Reviewing a nanobody against a bacterial HxlR-family transcriptional regulator

The starting design is a 120-residue nanobody that lays its CDR3 along a strand of the target, a bacterial transcriptional regulator of the HxlR family, and rests its CDR2 against a neighbouring helix. All structures and outcomes here come from prediction rather than measurement, and real binding may differ.

Target sequence: MKRLRKTYGCPVELSLDFVGGKWKTVILAWLKEAPHRYNELRARLPDISDKVLTERLKDLEMLGLITKAQAPGQPGVQLYLLTERGESLRPVLDALYAWGADMAHELKVSVGTPRPRQRRRYRQEEPEPA

Starting nanobody: EVQLVESGGGLVQAGGSLRLSCAASGFSISTARAYWYRQAPGKEREWVAAILFRDKLAYADSVKGRFTISRDNSKNTVYLQMNSLKPEDTAVYYCNVIPRDSSGIILAYWGQGTQVTVSS

Backbone model:
């Protein structure tokens, strides 16, 4: 479990220890829609590195917000999903989305569906399947 | 033994209705989370509807107002009522059930899929 302080100046500080940073919140936002395999989450977040995604998933697991499930008869297939504690964040995640959408409209910032990563082959992109 | 069996698919004309069933045996669905997914030919599987913790319901935007997920604990069955069907709803529909687990390993069960074909 991520270490928590005994006291906080206000409840928002505690909340940020759980969901602070862009990647943790966005991962949770996708998982509230459905369980995802690692590669499905990776595809949702094309700008995240594998190292960072793995670290954020471990952090979320240690905070008790997500867990893993297996498909019976397919032991290599694991899904990330919200725990009951993670599901309790749904109203918070929905509010962040709504506020962000309003702000994007006000500031004329473009938002949309994550696109596949744009990498050139010679820039150390993974080899294409044979 | 744990099984999920989907049924209720078939051929229907646009504007029609179907009710899919996902019958579980070997565990109680009363505390489980349940999901419906669908997969059209040549496309990735997509989420359709869910029953979450404390029976909170969620739907994909493409089916809101047309589809209803529910469960019947006495029959240990999850349903997907599909109304106002469109050709775009043509897919194999899969249920996914995640039982409440107190043992430390969480298992996600999938059914075999049931075909829904909506003709124009």
């Amino acid at each position: 479990m991520k270490r928590l302080r005994k006291t906080y100046g206000c409840p928002v500080e505690l909340s940020l220890d759980f969901v602070g940073g862009k990647w943790k919140t966005v991962i949770l936002a996708w998982l509230k829609e459905a369980p995802h395999r690692y590669n499905e989450l990776r595809a949702r977040l094309p700008d995240i590195s594998d190292k960072v995604l793995t670290e954020r998933l471990k952090d979320l697991e240690m905070l008790g917000l997500i867990t893993k499930a297996q498909a019976p008869g397919q032991p290599g297939v694991q899904l990330y999903l919200l725990t009951e504690r993670g599901e309790s964040l749904r109203p918070v995640l929905d509010a962040l989305y709504a506020w962000g959408a309003d702000m994007a409209h006000e500031l004329k910032v473009s938002v949309g569906t994550p696109r596949p990563r744009q990498r050139r082959r010679y820039r150390q992109e993974e080899p294409e399947p044979a | 033994e744990v099984q999920l069996v989907e049924s209720g698919g078939g051929l229907v004309q646009a504007g029609g209705s179907l009710r899919l069933s996902c019958a579980a045996s070997g565990f109680s669905i009363s505390t489980a989370r349940a999901y419906w997914y669908r997969q059209a030919p040549g496309k990735e599987r997509e989420w359709v509807a869910a029953i979450l913790f404390r029976d909170k319901l969620a739907y994909a935007d493409s089916v809101k107002g047309r589809f209803t997920i529910s469960r019947d604990n006495s029959k240990n069955t999850v349903y997907l009522q599909m109304n106002s069907l469109k050709p775009e709803d043509t897919a194999v529909y899969y249920c996914n059930v995640i039982p409440r687990d107190s043992s430390g390993i969480i298992l996600a069960y999938w059914g075999q899929g049931t075909q829904v074909t909506v003709s124009s």

Numbering is sequential along each chain, not by an antibody scheme. The binder's CDR3 makes backbone hydrogen bonds with target Gln70 and covers the nearby Ala69, Leu81 and Pro72. CDR2 meets target Glu84 and Glu87 on the helix, while CDR1 reaches target Pro35, Leu81 and Leu82. Each variant is built from, and compared with, the best design so far, called the parent.

The first variant combines p.Arg33Leu and p.Tyr109Ala. Arg33, in CDR1, touches target Leu81 and hydrogen-bonds to the backbone of Leu82, while Tyr109, in CDR3, lies against target Pro72. The pair is predicted to disfavor binding. The variant cannot be placed reliably on the target. Leucine has no side-chain hydrogen-bond donor and alanine has no ring to cover a proline, so either could be responsible.

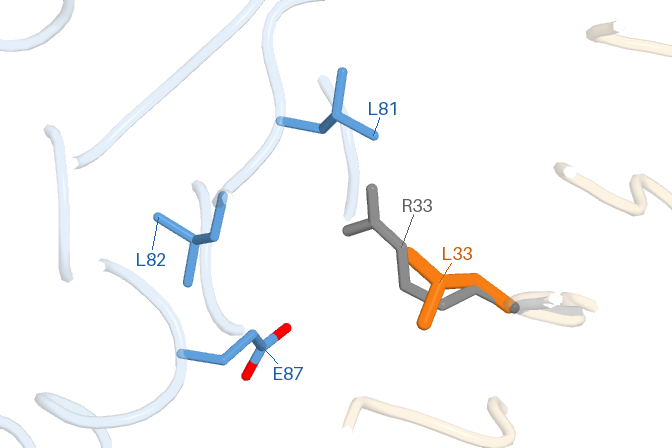
p.Arg33Leu near target Leu81, Leu82 and Glu87, overlaid on the parent's pose, with the old side chain gray, the new one orange and target residues blue. Dashes in these pictures mark polar contacts in a single prediction; some don't hold up in repeat predictions, and the text doesn't count them.

Next come p.Ala108Lys and p.Tyr109Leu in CDR3, where Ala108 pairs its backbone with target Gln70 and Tyr109 contacts target Pro72. Against the parent, predicted binding is weaker. No dependable pose emerges. A long, charged lysine may fit poorly where the backbones meet, or leucine may be a poor substitute for the aromatic ring.

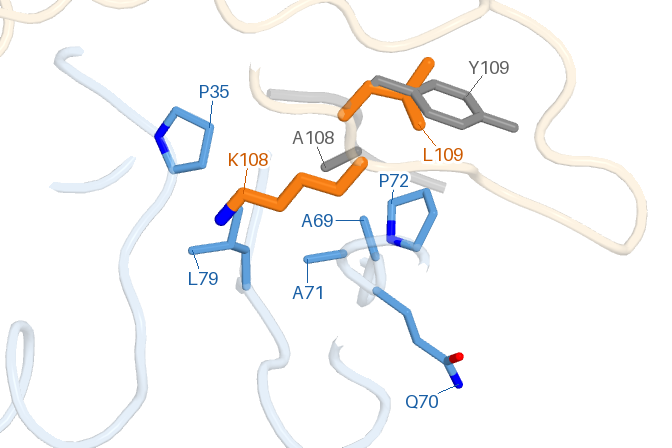
p.Ala108Lys and p.Tyr109Leu near target Gln70 and Pro72, overlaid on the parent's pose.

With p.Arg33Ala and p.Leu52Gly, the mutations fall on the arginine that bonds to target Leu82 and a CDR2 leucine that touches target Glu87. The computed result is a loss. The binding position becomes uncertain, plausibly because both side chains are cut back and glycine may also loosen the loop.

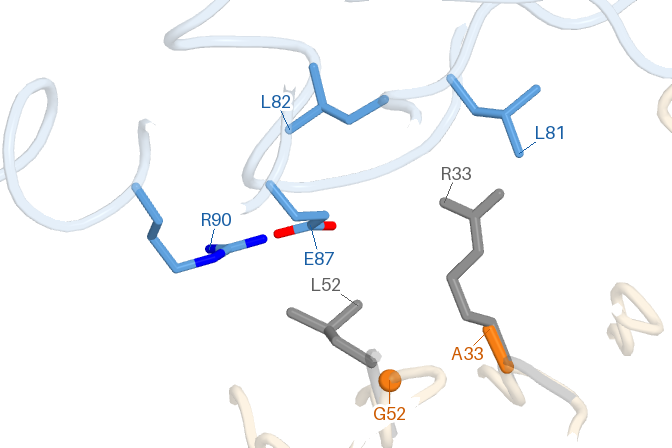
p.Arg33Ala and p.Leu52Gly near target Leu81, Leu82 and Glu87, overlaid on the parent's pose.

The mutation p.Ile98Phe changes a CDR3 residue whose only partner is target Leu81. It is predicted to favor binding. Phe98 keeps that contact and reaches target Pro35, Ala69 and Leu79 as well. Elsewhere, binder Trp110 picks up target Ala71 and binder Ile106 loses target Thr67. The larger ring probably fills a hydrophobic patch that isoleucine only partly covers. This variant becomes the parent.

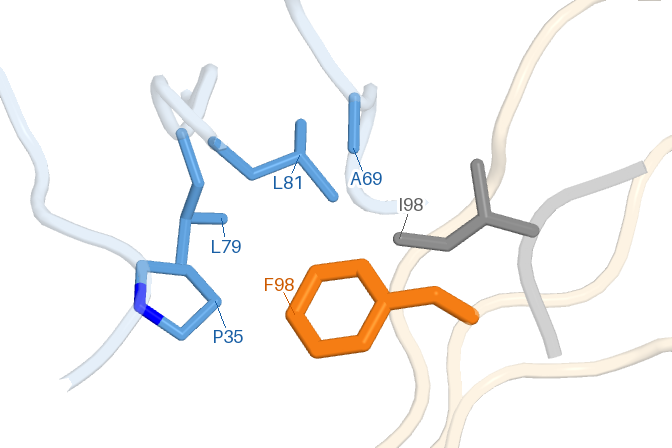
p.Ile98Phe among target Pro35, Ala69, Leu79 and Leu81.

The following variant carries p.Leu52Glu and p.Ile106Thr. Leu52 now just grazes target Glu87 and Arg90, while Ile106, in CDR3, touches target Ala69 and pairs its backbone with Gln70. Modelled binding is much weaker than the parent's. The complex has no trustworthy arrangement. Glutamate may be repelled by target Glu87, and threonine offers less hydrophobic surface to the strand.

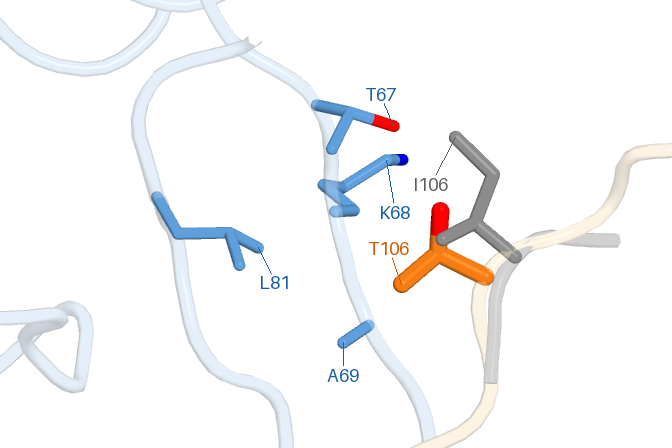
p.Ile106Thr near target Thr67, Lys68, Ala69 and Leu81.

In p.Ile106Leu with p.Leu107Pro, the same isoleucine beside target Ala69 changes along with its neighbour, which contacts target Pro72. The prediction is a large loss. Again the nanobody cannot be located with confidence. Proline restricts the backbone between two residues that hydrogen-bond to target Gln70, which could upset the pairing, though this variant does not separate the two mutations.

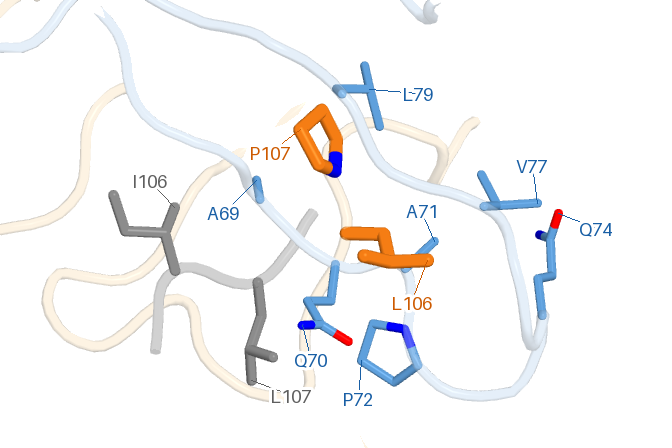
p.Ile106Leu and p.Leu107Pro near target Ala69, Gln70 and Pro72, overlaid on the parent's pose.

Another pair is p.Phe53Leu and p.Tyr109Pro. Phe53, in CDR2, lies against target Thr83, Glu84 and Glu87, and Tyr109 against target Pro72. Together they are expected to disfavor binding strongly. The pose is unresolved. Two ring contacts are removed at once, and proline may also distort the end of CDR3.

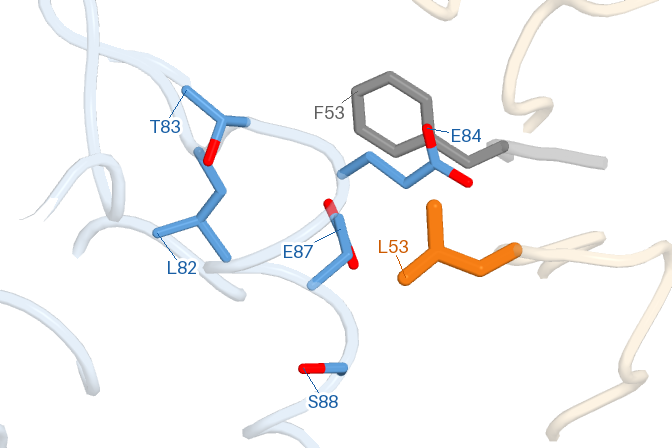
p.Phe53Leu near target Thr83, Glu84 and Glu87.

The next variant joins p.Ala58Tyr and p.Ile106Leu. Ala58, in CDR2, has no consistent partner, while Ile106 contacts target Ala69 and Gln70. Predicted binding is stronger than the parent's. Tyr58 lies across target Glu87, Ser88 and Arg90, and Leu106 adds target Leu81 while keeping the earlier contacts.

The pose also shifts. Binder Tyr35 leaves target Pro35 and hydrogen-bonds to Glu87, binder Arg33 trades target Leu81 for Glu84, and binder Arg45 loses a salt bridge with target Glu40. Better coverage of both helix and strand probably explains the gain, but neither mutation can take sole credit. Both carry forward into the new parent.

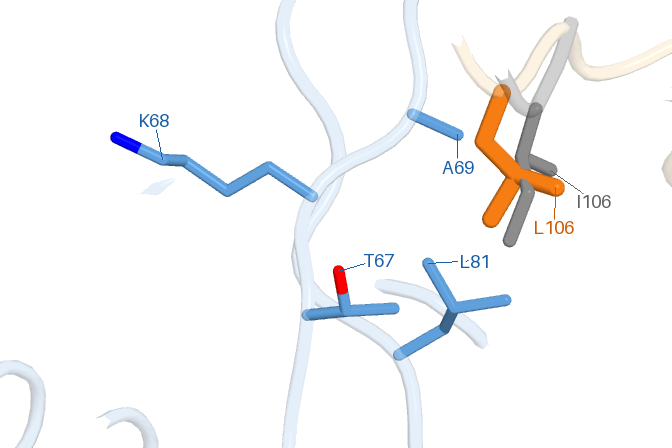
p.Ile106Leu near target Thr67, Lys68, Ala69 and Leu81.

On its own, p.Leu106Ala shortens the side chain touching target Ala69 and Leu81, at a position whose backbone bonds to Gln70. The computed result is a large loss. No reliable pose remains. Alanine can make the same backbone bond, so the hydrophobic bulk of the side chain appears to matter.

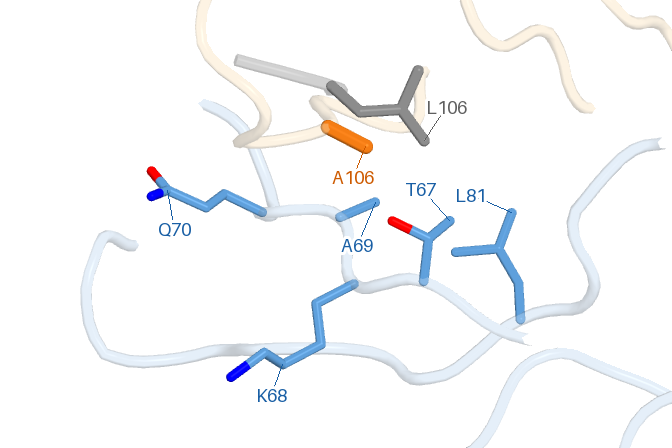
p.Leu106Ala near target Ala69, Gln70 and Leu81, overlaid on the parent's pose.

In CDR1, p.Tyr35Arg replaces the tyrosine that rests on target Glu87 and hydrogen-bonds to it. This is predicted to disfavor binding strongly. The variant has no well-defined placement. Although arginine could in principle pair with the glutamate, it lacks the rigid ring and may bring positive charge too near target Arg90.

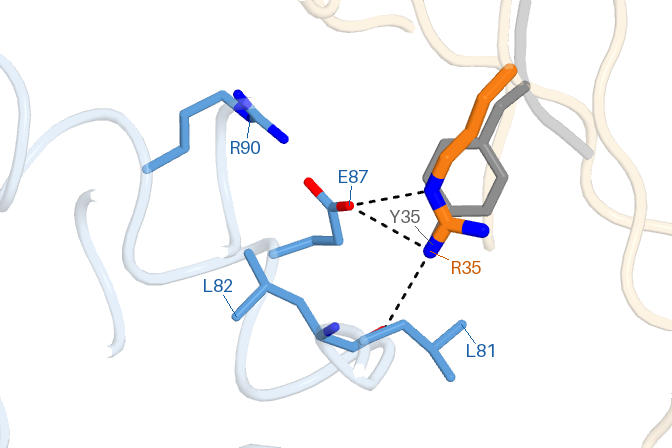
p.Tyr35Arg near target Leu82, Glu87 and Arg90.

The mutations p.Phe53Gln and p.Arg54Lys are neighbours in CDR2. In this parent, Phe53 makes only a backbone hydrogen bond to target Glu84, and Arg54 has no steady contact. Modelled binding is stronger than the parent's. Gln53 keeps the bond and Lys54 likewise has no steady partner, so the contacts do not explain the improvement. Both mutations pass into the new parent.

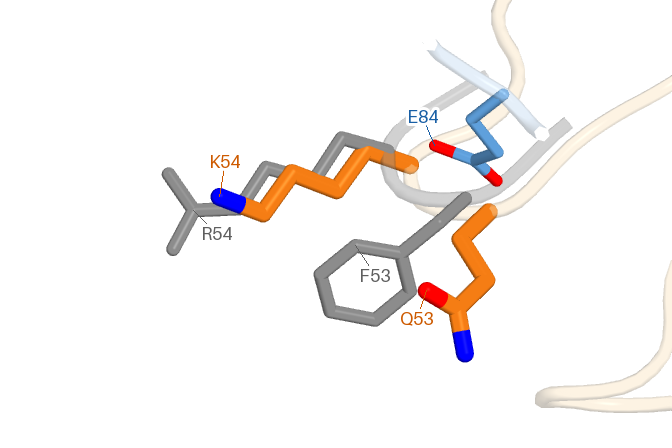
p.Phe53Gln and p.Arg54Lys near target Glu84.

The reversion p.Phe98Ile removes the ring that touches target Pro35, Ala69 and Leu81. The prediction is a loss. Ile98 reaches only Leu81. In addition, binder Leu106 loses target Leu81, and binder Leu107 moves from target Pro72 to Gln70. This supports the idea that phenylalanine fills the patch, and suggests that it helps seat the rest of CDR3.

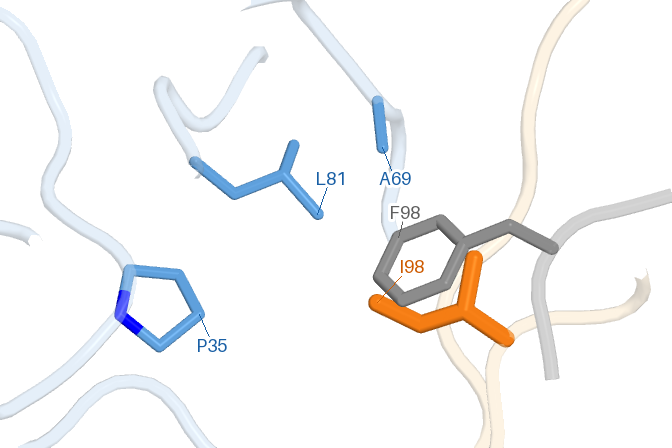
p.Phe98Ile near target Pro35, Ala69 and Leu81.

A further variant pairs p.Tyr58Asp with p.Phe98Met. Tyr58 covers target Glu87, Ser88 and Arg90, and Phe98 covers target Pro35, Ala69 and Leu81. The combination is expected to disfavor binding strongly. Its pose is too uncertain to interpret. Aspartate would put a short acid near target Glu87, and flexible methionine may fill the hydrophobic patch less well than a ring.

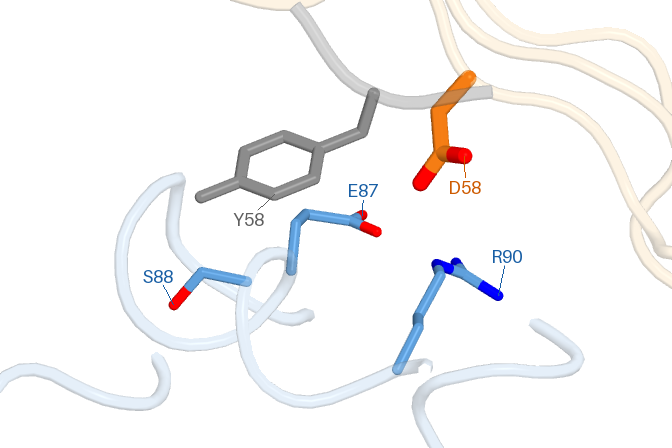
p.Tyr58Asp near target Glu87, Ser88 and Arg90.

The CDR3 mutations p.Leu107Phe and p.Tyr109Pro replace two residues that both touch target Pro72. Against the parent, predicted binding is much weaker. Both new residues still reach Pro72, and Phe107 adds target Pro35, Ala69 and Leu79. The pose shifts, however. Binder Tyr58 gains target Pro91, but binder Gln53 loses its bond to target Glu84, Phe98 loses target Ala69, and Ile105 loses target Gln70. The new ring may compete with Phe98 for the same patch, or proline may bend the loop unfavorably.

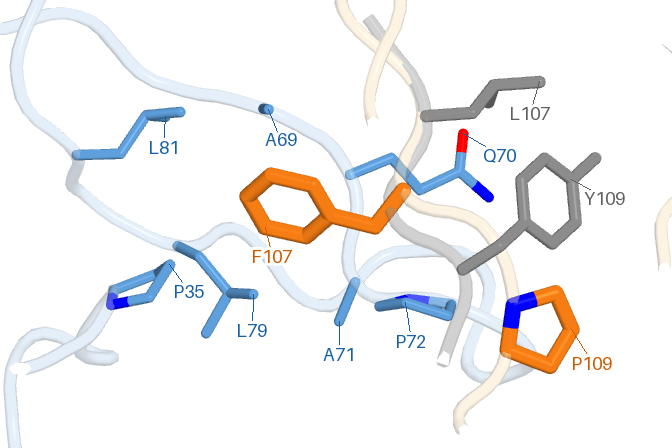
p.Leu107Phe and p.Tyr109Pro near target Pro35, Ala69, Pro72 and Leu79, with the parent overlaid on the new pose.

Next are p.Leu52Val and p.Leu106Ile. Leu52 contacts target Glu84 and Glu87, while Leu106 contacts target Ala69 and Leu81 and bonds to Gln70. The computed result is a large loss. Val52 no longer reaches Glu84, Ile106 no longer reaches Leu81, and binder Gln53 loses its bond to Glu84 as the pose moves. Both replacements branch close to the backbone, which probably limits their reach.

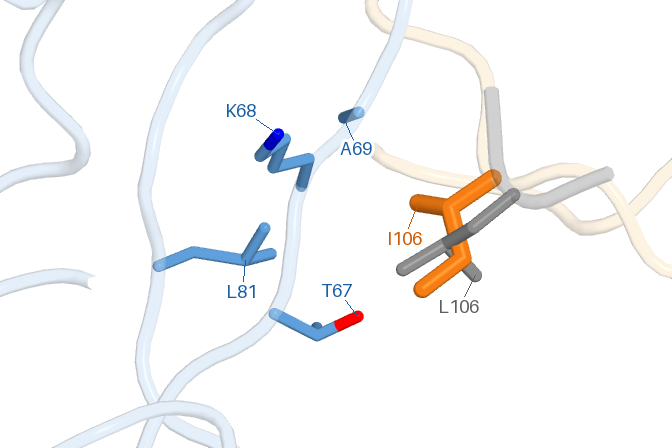
p.Leu106Ile near target Thr67, Lys68, Ala69 and Leu81.

Together, p.Tyr58Ala and p.Leu106Ile restore the starting residues at the position covering target Glu87, Ser88 and Arg90 and the one touching target Ala69 and Leu81. This is predicted to disfavor binding strongly. Ala58 has no steady contact, Ile106 keeps Ala69 and the Gln70 bond but misses Leu81, and the pose shifts. The result supports the value of tyrosine and leucine as a pair without dividing it between them.

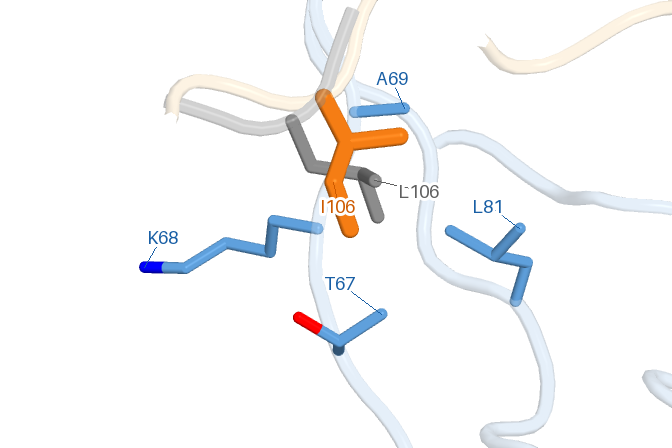
p.Leu106Ile near target Thr67, Lys68, Ala69 and Leu81.

The mutation p.Tyr35Phe removes just the hydroxyl from the ring that contacts and hydrogen-bonds to target Glu87. Modelled binding is weaker than the parent's. Phe35 still touches Glu87 and binder Tyr58 gains target Pro91, but the hydrogen bond is gone. That bond probably contributes, while the steeper predicted loss with arginine suggests that the ring matters too.

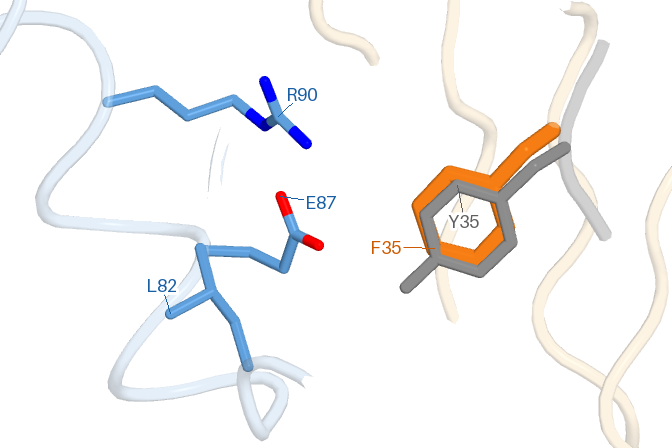
p.Tyr35Phe near target Leu82, Glu87 and Arg90.

The best design overall carries p.Phe53Gln, p.Arg54Lys, p.Ala58Tyr, p.Ile98Phe and p.Ile106Leu. It is predicted to bind far better than the start, with moderate confidence in the modelled interface.

Final nanobody: EVQLVESGGGLVQAGGSLRLSCAASGFSISTARAYWYRQAPGKEREWVAAILQKDKLYYADSVKGRFTISRDNSKNTVYLQMNSLKPEDTAVYYCNVFPRDSSGILLAYWGQGTQVTVSS

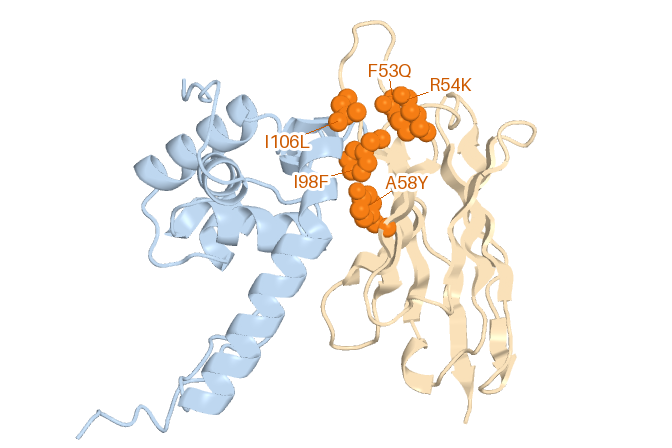
The whole final complex, with the target pale blue, the binder pale orange and the side chains that differ from the start as orange spheres.

On the strand side of this target, the predictions favor hydrophobic side chains with enough reach. Binder Phe98 covers target Pro35, Ala69 and Leu81, and Leu106 shares the latter two. The backbones of binder residues 106 and 108 pair with target Gln70, while Leu107 and Tyr109 flank target Pro72.

On the helix side, they favor tyrosines at binder positions 35 and 58, the first to hydrogen-bond to target Glu87 and the second to cover Glu87, Ser88 and Arg90. Binder Leu52 and the Arg33 bond to target Leu82 look worth keeping, although both are only changed alongside other mutations. Gln53 and Lys54 are favored together, for reasons that remain unclear.

The predictions argue against shrinking binder residues 98 or 106 and against replacing Tyr35 with arginine or phenylalanine. With less certainty, since the evidence comes from paired mutations, they also disfavor acids at 52 or 58 near target Glu87, prolines at 107 or 109, and a second large ring at 107 crowding the patch that Phe98 already fills.